The target is methyltransferase type 11 from Bacteroidota, possibly a single domain of it.

Target sequence: MKTVEIFKTDVRDEKNACKIIKFLLAKYNNVYKINFDLEDEDNILRVEANRTEIKIRDIIQTVVGLGYRCERIK

Starting nanobody, numbered sequentially like the target: QVQLQESGGGLVQAGDSLRLSCAASGRTFGRTAMGWFRQAPGKEREFVAGISRSGGTTHYADFVKGRFTISRDNVKNTVYLQMNSLKPEDTAVYYCAARLAGPDIKYPEEADYWGQGTQVTVSS

Predicted structure:
């Protein structure tokens, strides 16, 4: 079963978005599909998982640790 | 997180019109691209029409040929499919689909949420 979570961020450019995506994919052994929607005013990070849990707090802590704001959109 | 409920299906004659509705619940409707798909017995689910989250961009399958129109009302959290000049080959279960934080939906694999479907039957 597919699940999706979205996060508001302050990531503003494609280069930094790409670096964050690569970092997250490596940290979670490529089990998630990850993209940004930077045309959204909230610079949305989208995380998709199939048959696995999305580690929401861990993702938030990781993105914050990389120097960006990150909060889950319920 | 998004729940979808289709309505408006039924039995009609060839040449008739129907308007399908898809009511969405959840707080993120304004961040979803929406689409309609259909599935006839023994066939794969196929794309019919899609609309961007703002409603500014629409896409249609080639077989639509201007007969169907997708629209959305982000205040009412509803997506519509106006189907005109219906043909017997349009007979199918029609499904509403949502993709969260994506630009569009053109393939079933892109949908994050599905409705239960509404039956459209077009007799000759």
């Amino acid at each position: 079963m597919k699940t999706v979570e979205i996060f508001k961020t302050d990531v503003r450019d494609e280069k930094n978005a790409c670096k964050i995506i690569k970092f997250l994919l490596a940290k979670y052994n490529n089990v998630y599909k990850i993209n940004f929607d930077l045309e959204d005013e909230d610079n949305i990070l989208r995380v998709e998982a199939n048959r696995t849990e999305i580690k929401i707090r861990d993702i938030i802590q990781t993105v914050v640790g990389l120097g960006y704001r990150c909060e889950r959109i319920k | 997180q998004v729940q979808l409920q289709e309505s408006g299906g039924g039995l009609v004659q060839a040449g008739d019109s129907l308007r399908l509705s898809c009511a969405a619940s959840g707080r993120t409707f304004g961040r979803t691209a929406m689409g309609w798909f259909r599935q006839a017995p023994g066939k794969e689910r196929e794309f019919v029409a899609g609309i961007s989250r703002s409603g500014g961009t629409t896409h249609y399958a080639d077989f639509v040929k201007g007969r169907f129109t997708i629209s959305r009302d982000n205040v009412k959290n509803t997506v519509y499919l106006q189907m005109n000049s219906l043909k017997p080959e349009d007979t199918a279960v029609y499904y509403c689909a949502a993709r969260l934080a994506g630009p569009d939906i053109k393939y079933p694999e892109e949908a994050d949420y599905w409705g239960q479907g509404t039956q459209v039957t077009v007799s000759s």

All structures and outcomes here are model predictions, not experimental results.

## Candidate 1: L100K + A101K

L100K + A101K is predicted to be unfavorable for binding. In the nanobody's CDR3, L100 packs against target V4 and I6 and hydrogen-bonds through its backbone to target R46, on which A101 rests. The mutant has no reliable pose. Lysines plausibly suit neither the hydrophobic patch nor the neighboring positive charge.

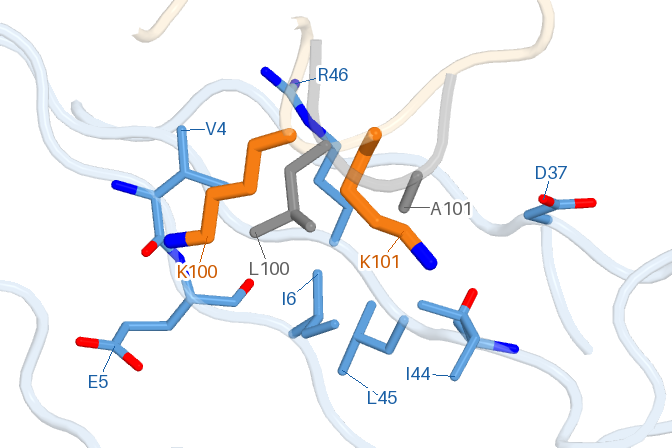
L100K + A101K overlaid on the earlier pose near target V4, I6 and R46, with old side chains gray, new ones orange and target residues blue. These views use one predicted model apiece and draw its polar contacts as dashes; the text counts only contacts that most of the models share.

## Candidate 2: R53M + D112Y

R53M + D112Y, placed in the running best, weakens predicted binding. R53 in CDR2 forms a salt bridge with target D37, while D112 in CDR3 pairs with target K2 and R46. Neutral replacements cannot make these bridges, and the model finds no dependable arrangement. Either mutation could be responsible.

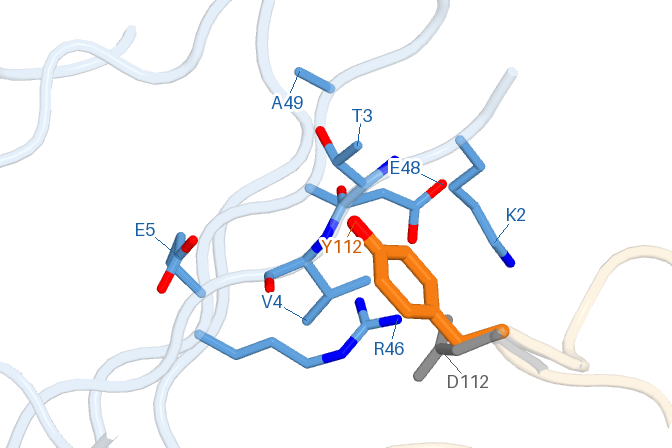
D112Y overlaid on the earlier pose near target K2, V4 and R46.

## Candidate 3: G56R

Checked computationally, G56R looks like a wash. G56 in CDR2 has no steady contact to lose, but the mutant's pose is uncertain, so the arginine's role is unknown. The starting design stays.

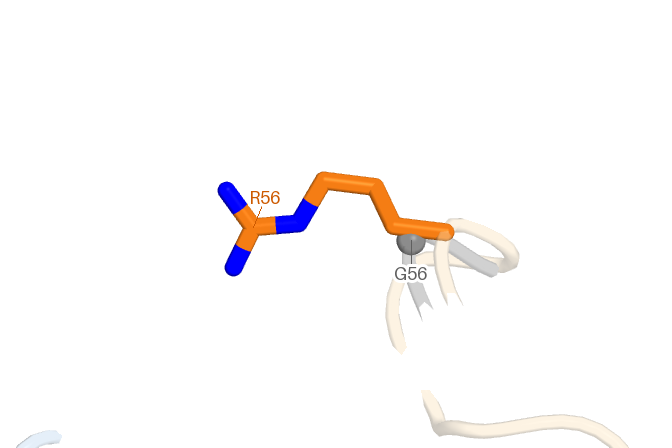
G56R, with no target residue close enough to draw.

## Candidate 4: A111D

The prediction for A111D is unfavorable. A111 in CDR3 hydrogen-bonds to target K2 through its backbone, and the mutant cannot be placed reliably. Although aspartate might seem a good partner for lysine, it may crowd an already acidic loop close to target E48.

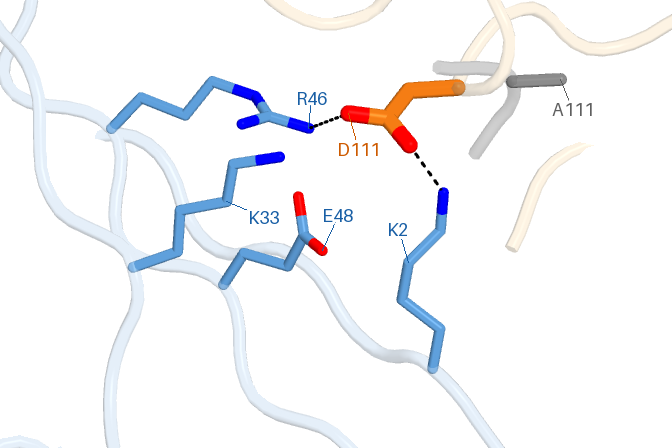
A111D near target K2, R46 and E48.

## Candidate 5: R53K + D112Q

R53K + D112Q shifts modelled binding unfavorably, leaving no trustworthy pose. Lysine retains the charge that R53 presents to target D37, whereas glutamine removes the charge that D112 presents to target K2 and R46. The latter is the likelier cause, though it is not isolated.

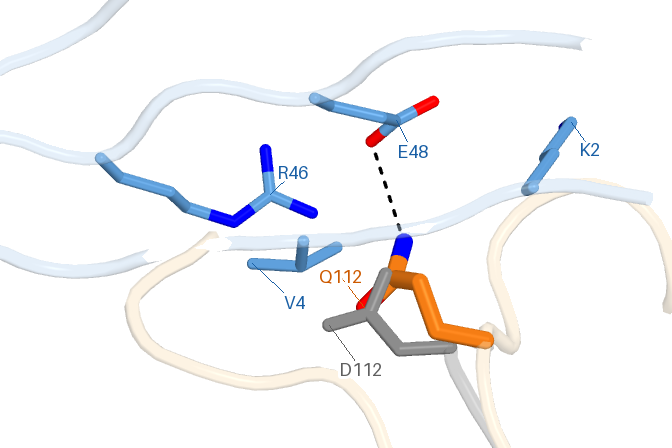
D112Q near target K2, V4 and R46.

## Candidate 6: R31G + E109D

In the model, R31G + E109D looks like a downgrade. R31 in CDR1 forms salt bridges with D40 and D42 in an acidic target loop, and E109 in CDR3 makes a backbone hydrogen bond to target K2. No clear pose emerges. Losing the arginine probably matters more than shortening the glutamate.

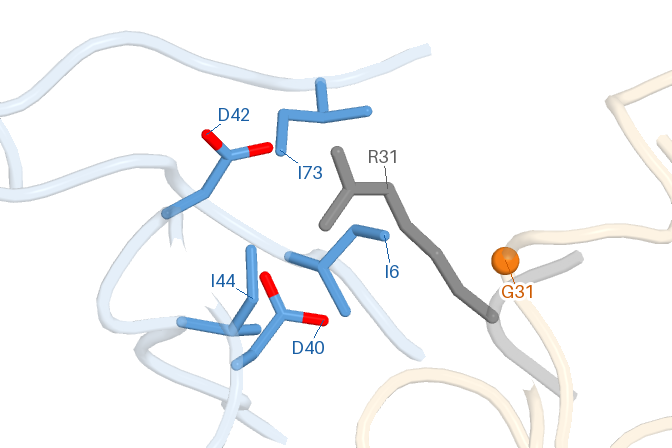
R31G near target I6, D40 and D42.

## Candidate 7: L100E

L100E is computed to be unfavorable, and its placement is unresolved. It puts a carboxylate where leucine covers target V4 and I6. With both charges now tried here, and this one alone, the inference is that the patch needs a nonpolar partner.

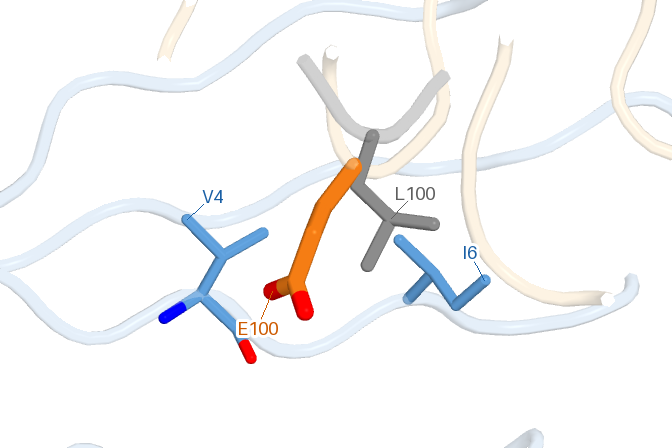
L100E beside target V4 and I6.

## Candidate 8: T28Y + A111Q

T28Y + A111Q leaves predicted binding about where it was. T28 in CDR1 only grazes target I6, I73 and K74. Tyrosine packs against all three and hydrogen-bonds to target E5 and the I73 backbone. Q111 keeps the backbone bond to target K2, so that position appears to tolerate a larger neutral residue.

Binder R31 gains packing on target I6, but the R53 bridge to target D37 and the E109 bond to target K2 disappear. Gains and losses may cancel, and neither mutation is kept.

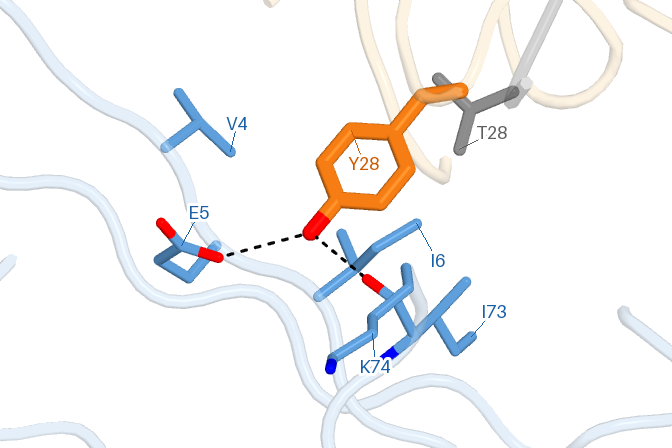
T28Y near target E5, I6, I73 and K74.

## Candidate 9: E109A + D112F

By computation, E109A + D112F is a downgrade, with no credible pose. Alanine could in principle preserve the backbone bond from E109 to target K2. Phenylalanine cannot replace the salt bridges from D112 to target K2 and R46, making it the stronger suspect.

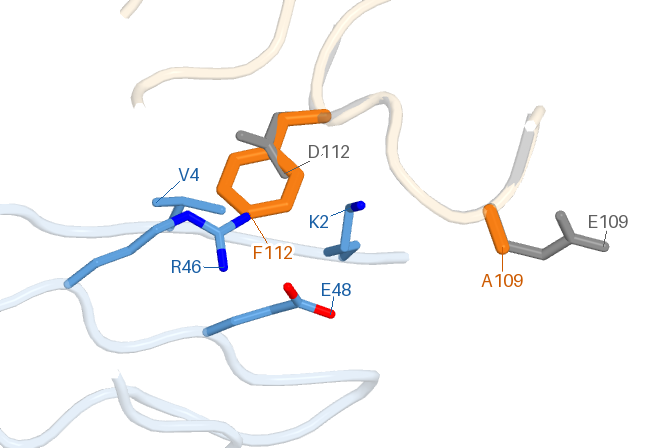
E109A + D112F overlaid on the earlier pose near target K2 and R46.

## Candidate 10: T28F + R53L

The predicted effect of T28F + R53L is neutral. F28 turns a light touch into packing on target I6 and I73, while L53 gives up the bridge to target D37 and merely brushes target D40. Binder R27 gains a salt bridge to target E5 and a bond to the I73 backbone, but E109 loses its bond to target K2 and D112 its packing there.

The D37 bridge thus appears dispensable, at least with these compensations. The starting design remains the running best.

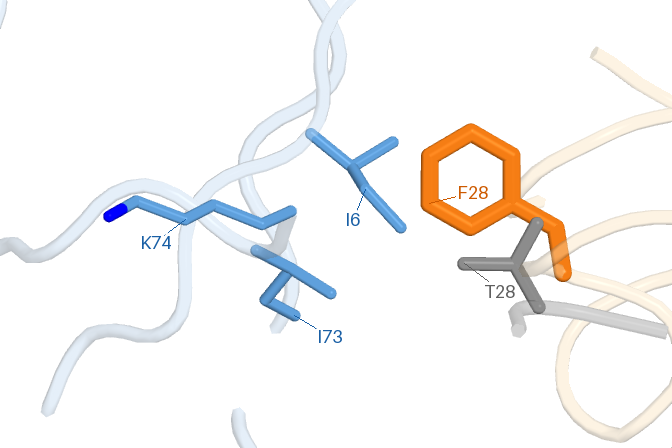
T28F near target I6, I73 and K74.

## Candidate 11: T28M + A101W

T28M + A101W lowers expected binding and yields no dependable pose. Position 28 has already accepted larger residues, so suspicion falls on the tryptophan, which may not fit where A101 lies against target R46.

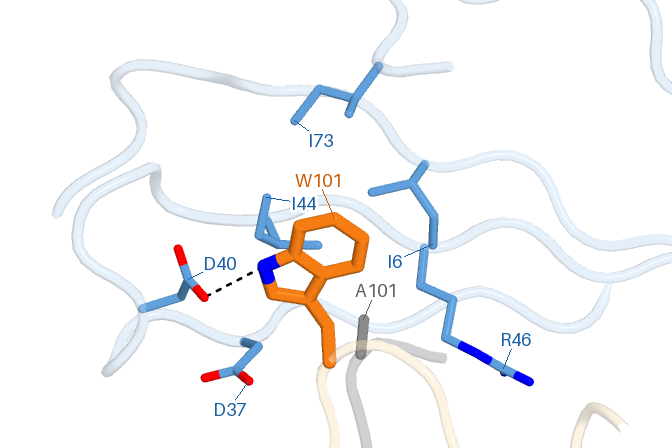
A101W near target I6, I44 and R46.

## Candidate 12: E110D + D112N

Modelled together, E110D + D112N look like a downgrade, and the complex is poorly defined. E110 in CDR3 has only a glancing contact with target K2. Asparagine nearly matches the shape of D112 but lacks its charge, suggesting that shape alone does not satisfy target K2 and R46.

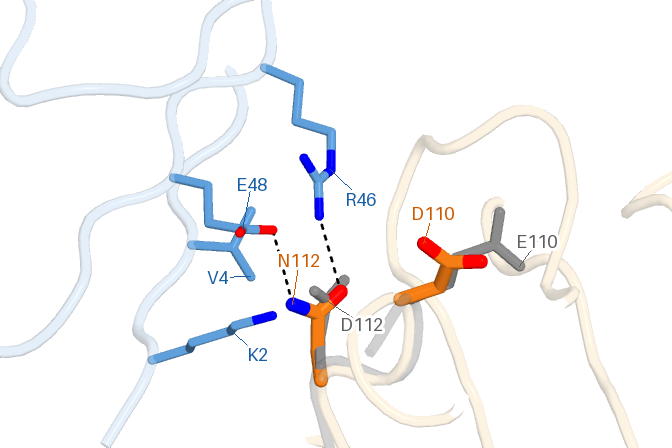
E110D + D112N near target K2 and R46.

## Candidate 13: R53H + D112M

R53H + D112M is predicted to be unfavorable, with no reliable placement. Histidine is a poor substitute in the bridge to target D37, and methionine offers no charge to target K2 or R46. Since position 53 tolerates leucine in candidate 10, losing D112 is the more plausible cause.

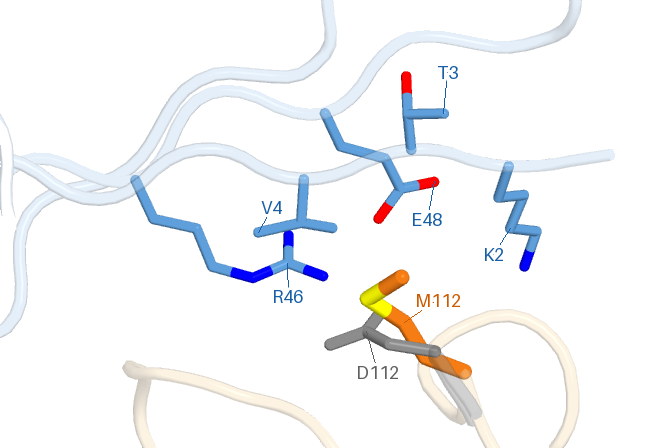
D112M near target K2, V4 and R46.

## Candidate 14: S54T + A101G

S54T + A101G shifts predicted binding favorably and becomes the running best. Position 54 in CDR2 has no steady contact before or after. Position 101 stops packing on target R46 and lightly touches target I6, D37 and I44.

Binder R27 gains a salt bridge to target E5 and a bond to the I73 backbone, despite lying near target R72. The R53 bridge to target D37 and the E109 bond to target K2 are lost. Glycine may let the loop settle differently, consistent with the poorer results for bulky residues here, but neither mutation can be credited alone.

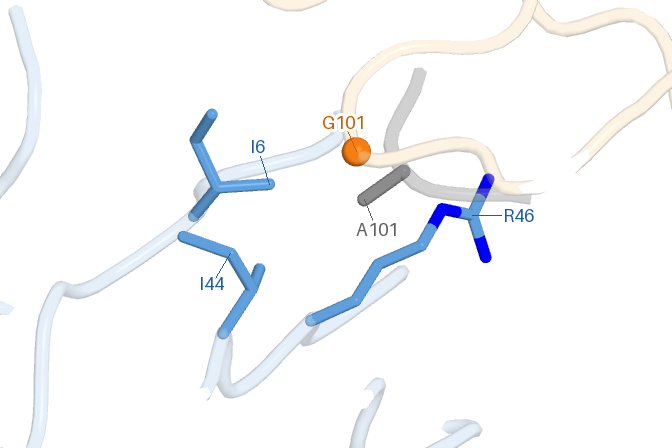
A101G near target I6, I44 and R46.

## Candidate 15: R27W + D112E

In the model, R27W + D112E looks like a downgrade and has no clear pose. Tryptophan removes the CDR1 charge that pairs with target E5. Glutamate keeps the charge of D112 but lengthens its reach, possibly disturbing the bridges to target K2 and R46 or approaching target E48.

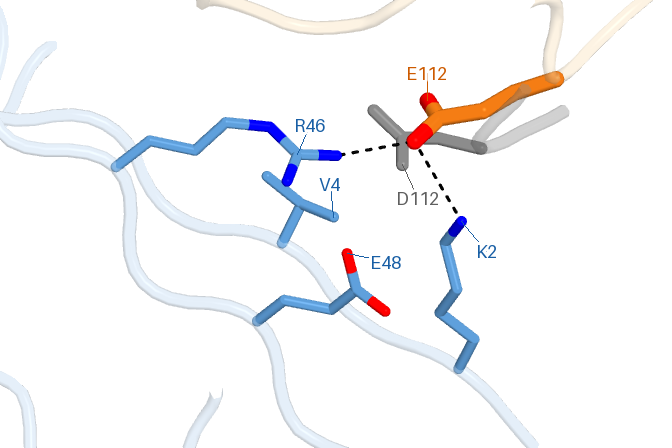
D112E near target K2, R46 and E48.

## Candidate 16: R31N + D112E

The prediction for R31N + D112E is strongly unfavorable, again without a trustworthy pose. In the running best, R31 packs on target I6 and I73 and bridges to target D40 and D42. Asparagine lacks both its length and its charge. D112E is shared with the previous candidate, so the steeper drop suggests that R31 is harder to replace than R27.

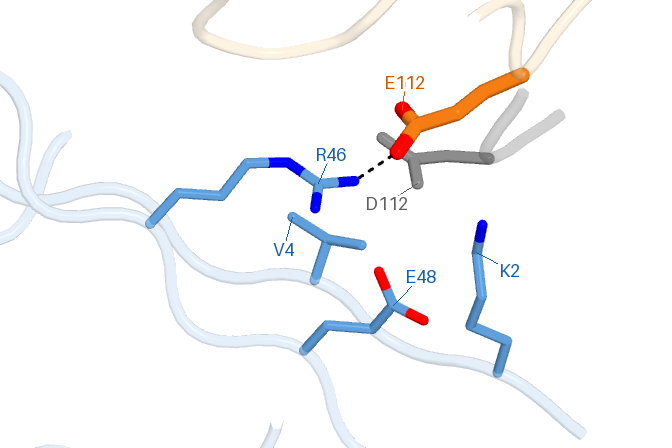
D112E beside target K2, V4 and R46.

## Candidate 17: T28R + G56R

T28R + G56R improves modelled binding, and both mutations are carried forward. T28 packs only on target K74. R28 keeps that contact and takes over from binder R27 the salt bridge to target E5 and the bond to the I73 backbone. Binder R99 gains a hydrogen bond to target N35, while D112 stops packing on target V4.

Position 56 still makes no steady contact, and G56R alone was neutral earlier. R28 is therefore the likelier contributor, perhaps because it reaches E5 from a better angle.

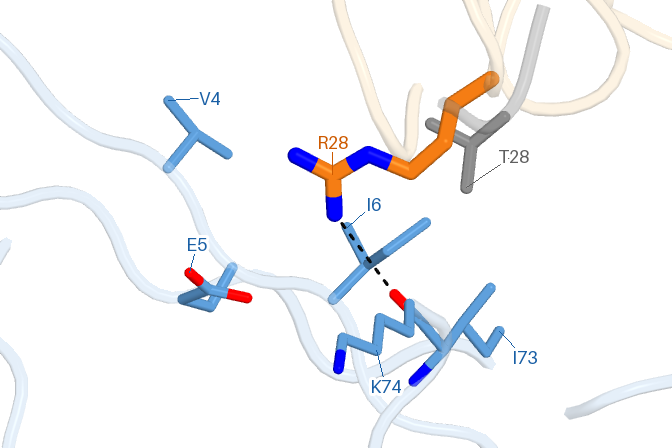
T28R near target E5, I73 and K74.

## Candidate 18: F29A

Checked computationally, F29A looks like a large upgrade and is kept. Neither phenylalanine nor alanine at this CDR1 position makes steady contact with the target. Elsewhere, binder R28 gains packing on target I73, and binder S52 and T54 gain hydrogen bonds to target E39. Removing the ring may let CDR1 and CDR2 reposition, although the contacts do not establish why.

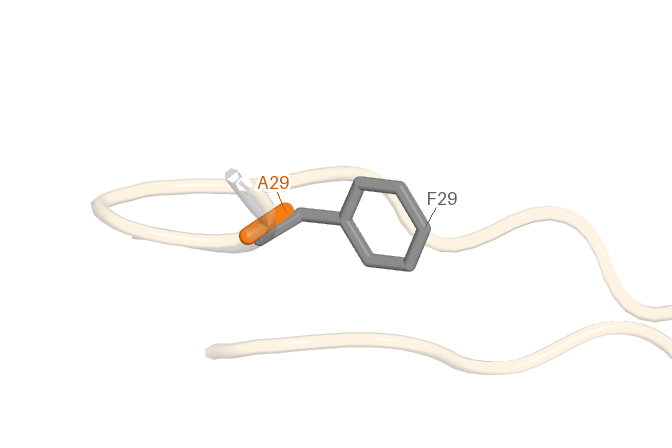
F29A, with no target residue close enough to draw.

## The final design and what the target favors

The best design overall carries T28R + F29A + S54T + G56R + A101G. It is predicted to bind far better than the start, with a confidently modelled interface.

Final sequence: QVQLQESGGGLVQAGDSLRLSCAASGRRAGRTAMGWFRQAPGKEREFVAGISRTGRTTHYADFVKGRFTISRDNVKNTVYLQMNSLKPEDTAVYYCAARLGGPDIKYPEEADYWGQGTQVTVSS

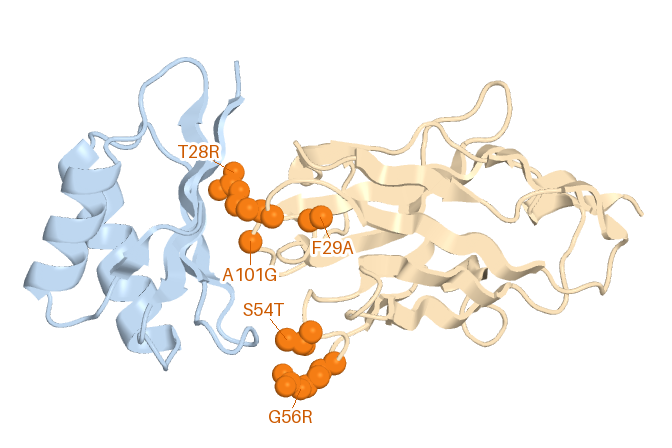
The final complex, with the target pale blue, the binder pale orange and the mutated side chains as orange spheres.

The predictions favor a nonpolar contact flanked by matched charges. In CDR3, leucine at 100 covers target V4 and I6, and aspartate at 112 pairs with target K2 and R46. Every candidate replacing D112 fares worse, though each also carries another mutation. Glycine suits position 101, and a neutral residue at 111 preserves the backbone bond to target K2.

In CDR1, the models favor arginines at 28 and 31, which pack on target I6 and I73 while reaching target E5 and D42, respectively. A small residue at 29 is favored despite making no steady contact. In the final model, CDR2 meets the target's acidic loop: S52, T54 and T57 hydrogen-bond to target E39, R56 packs against it, and R53 bridges to target D40 and E41.

The predictions argue against charge at binder position 100, bulk at 101, aspartate at 111, and giving up R31 or D112.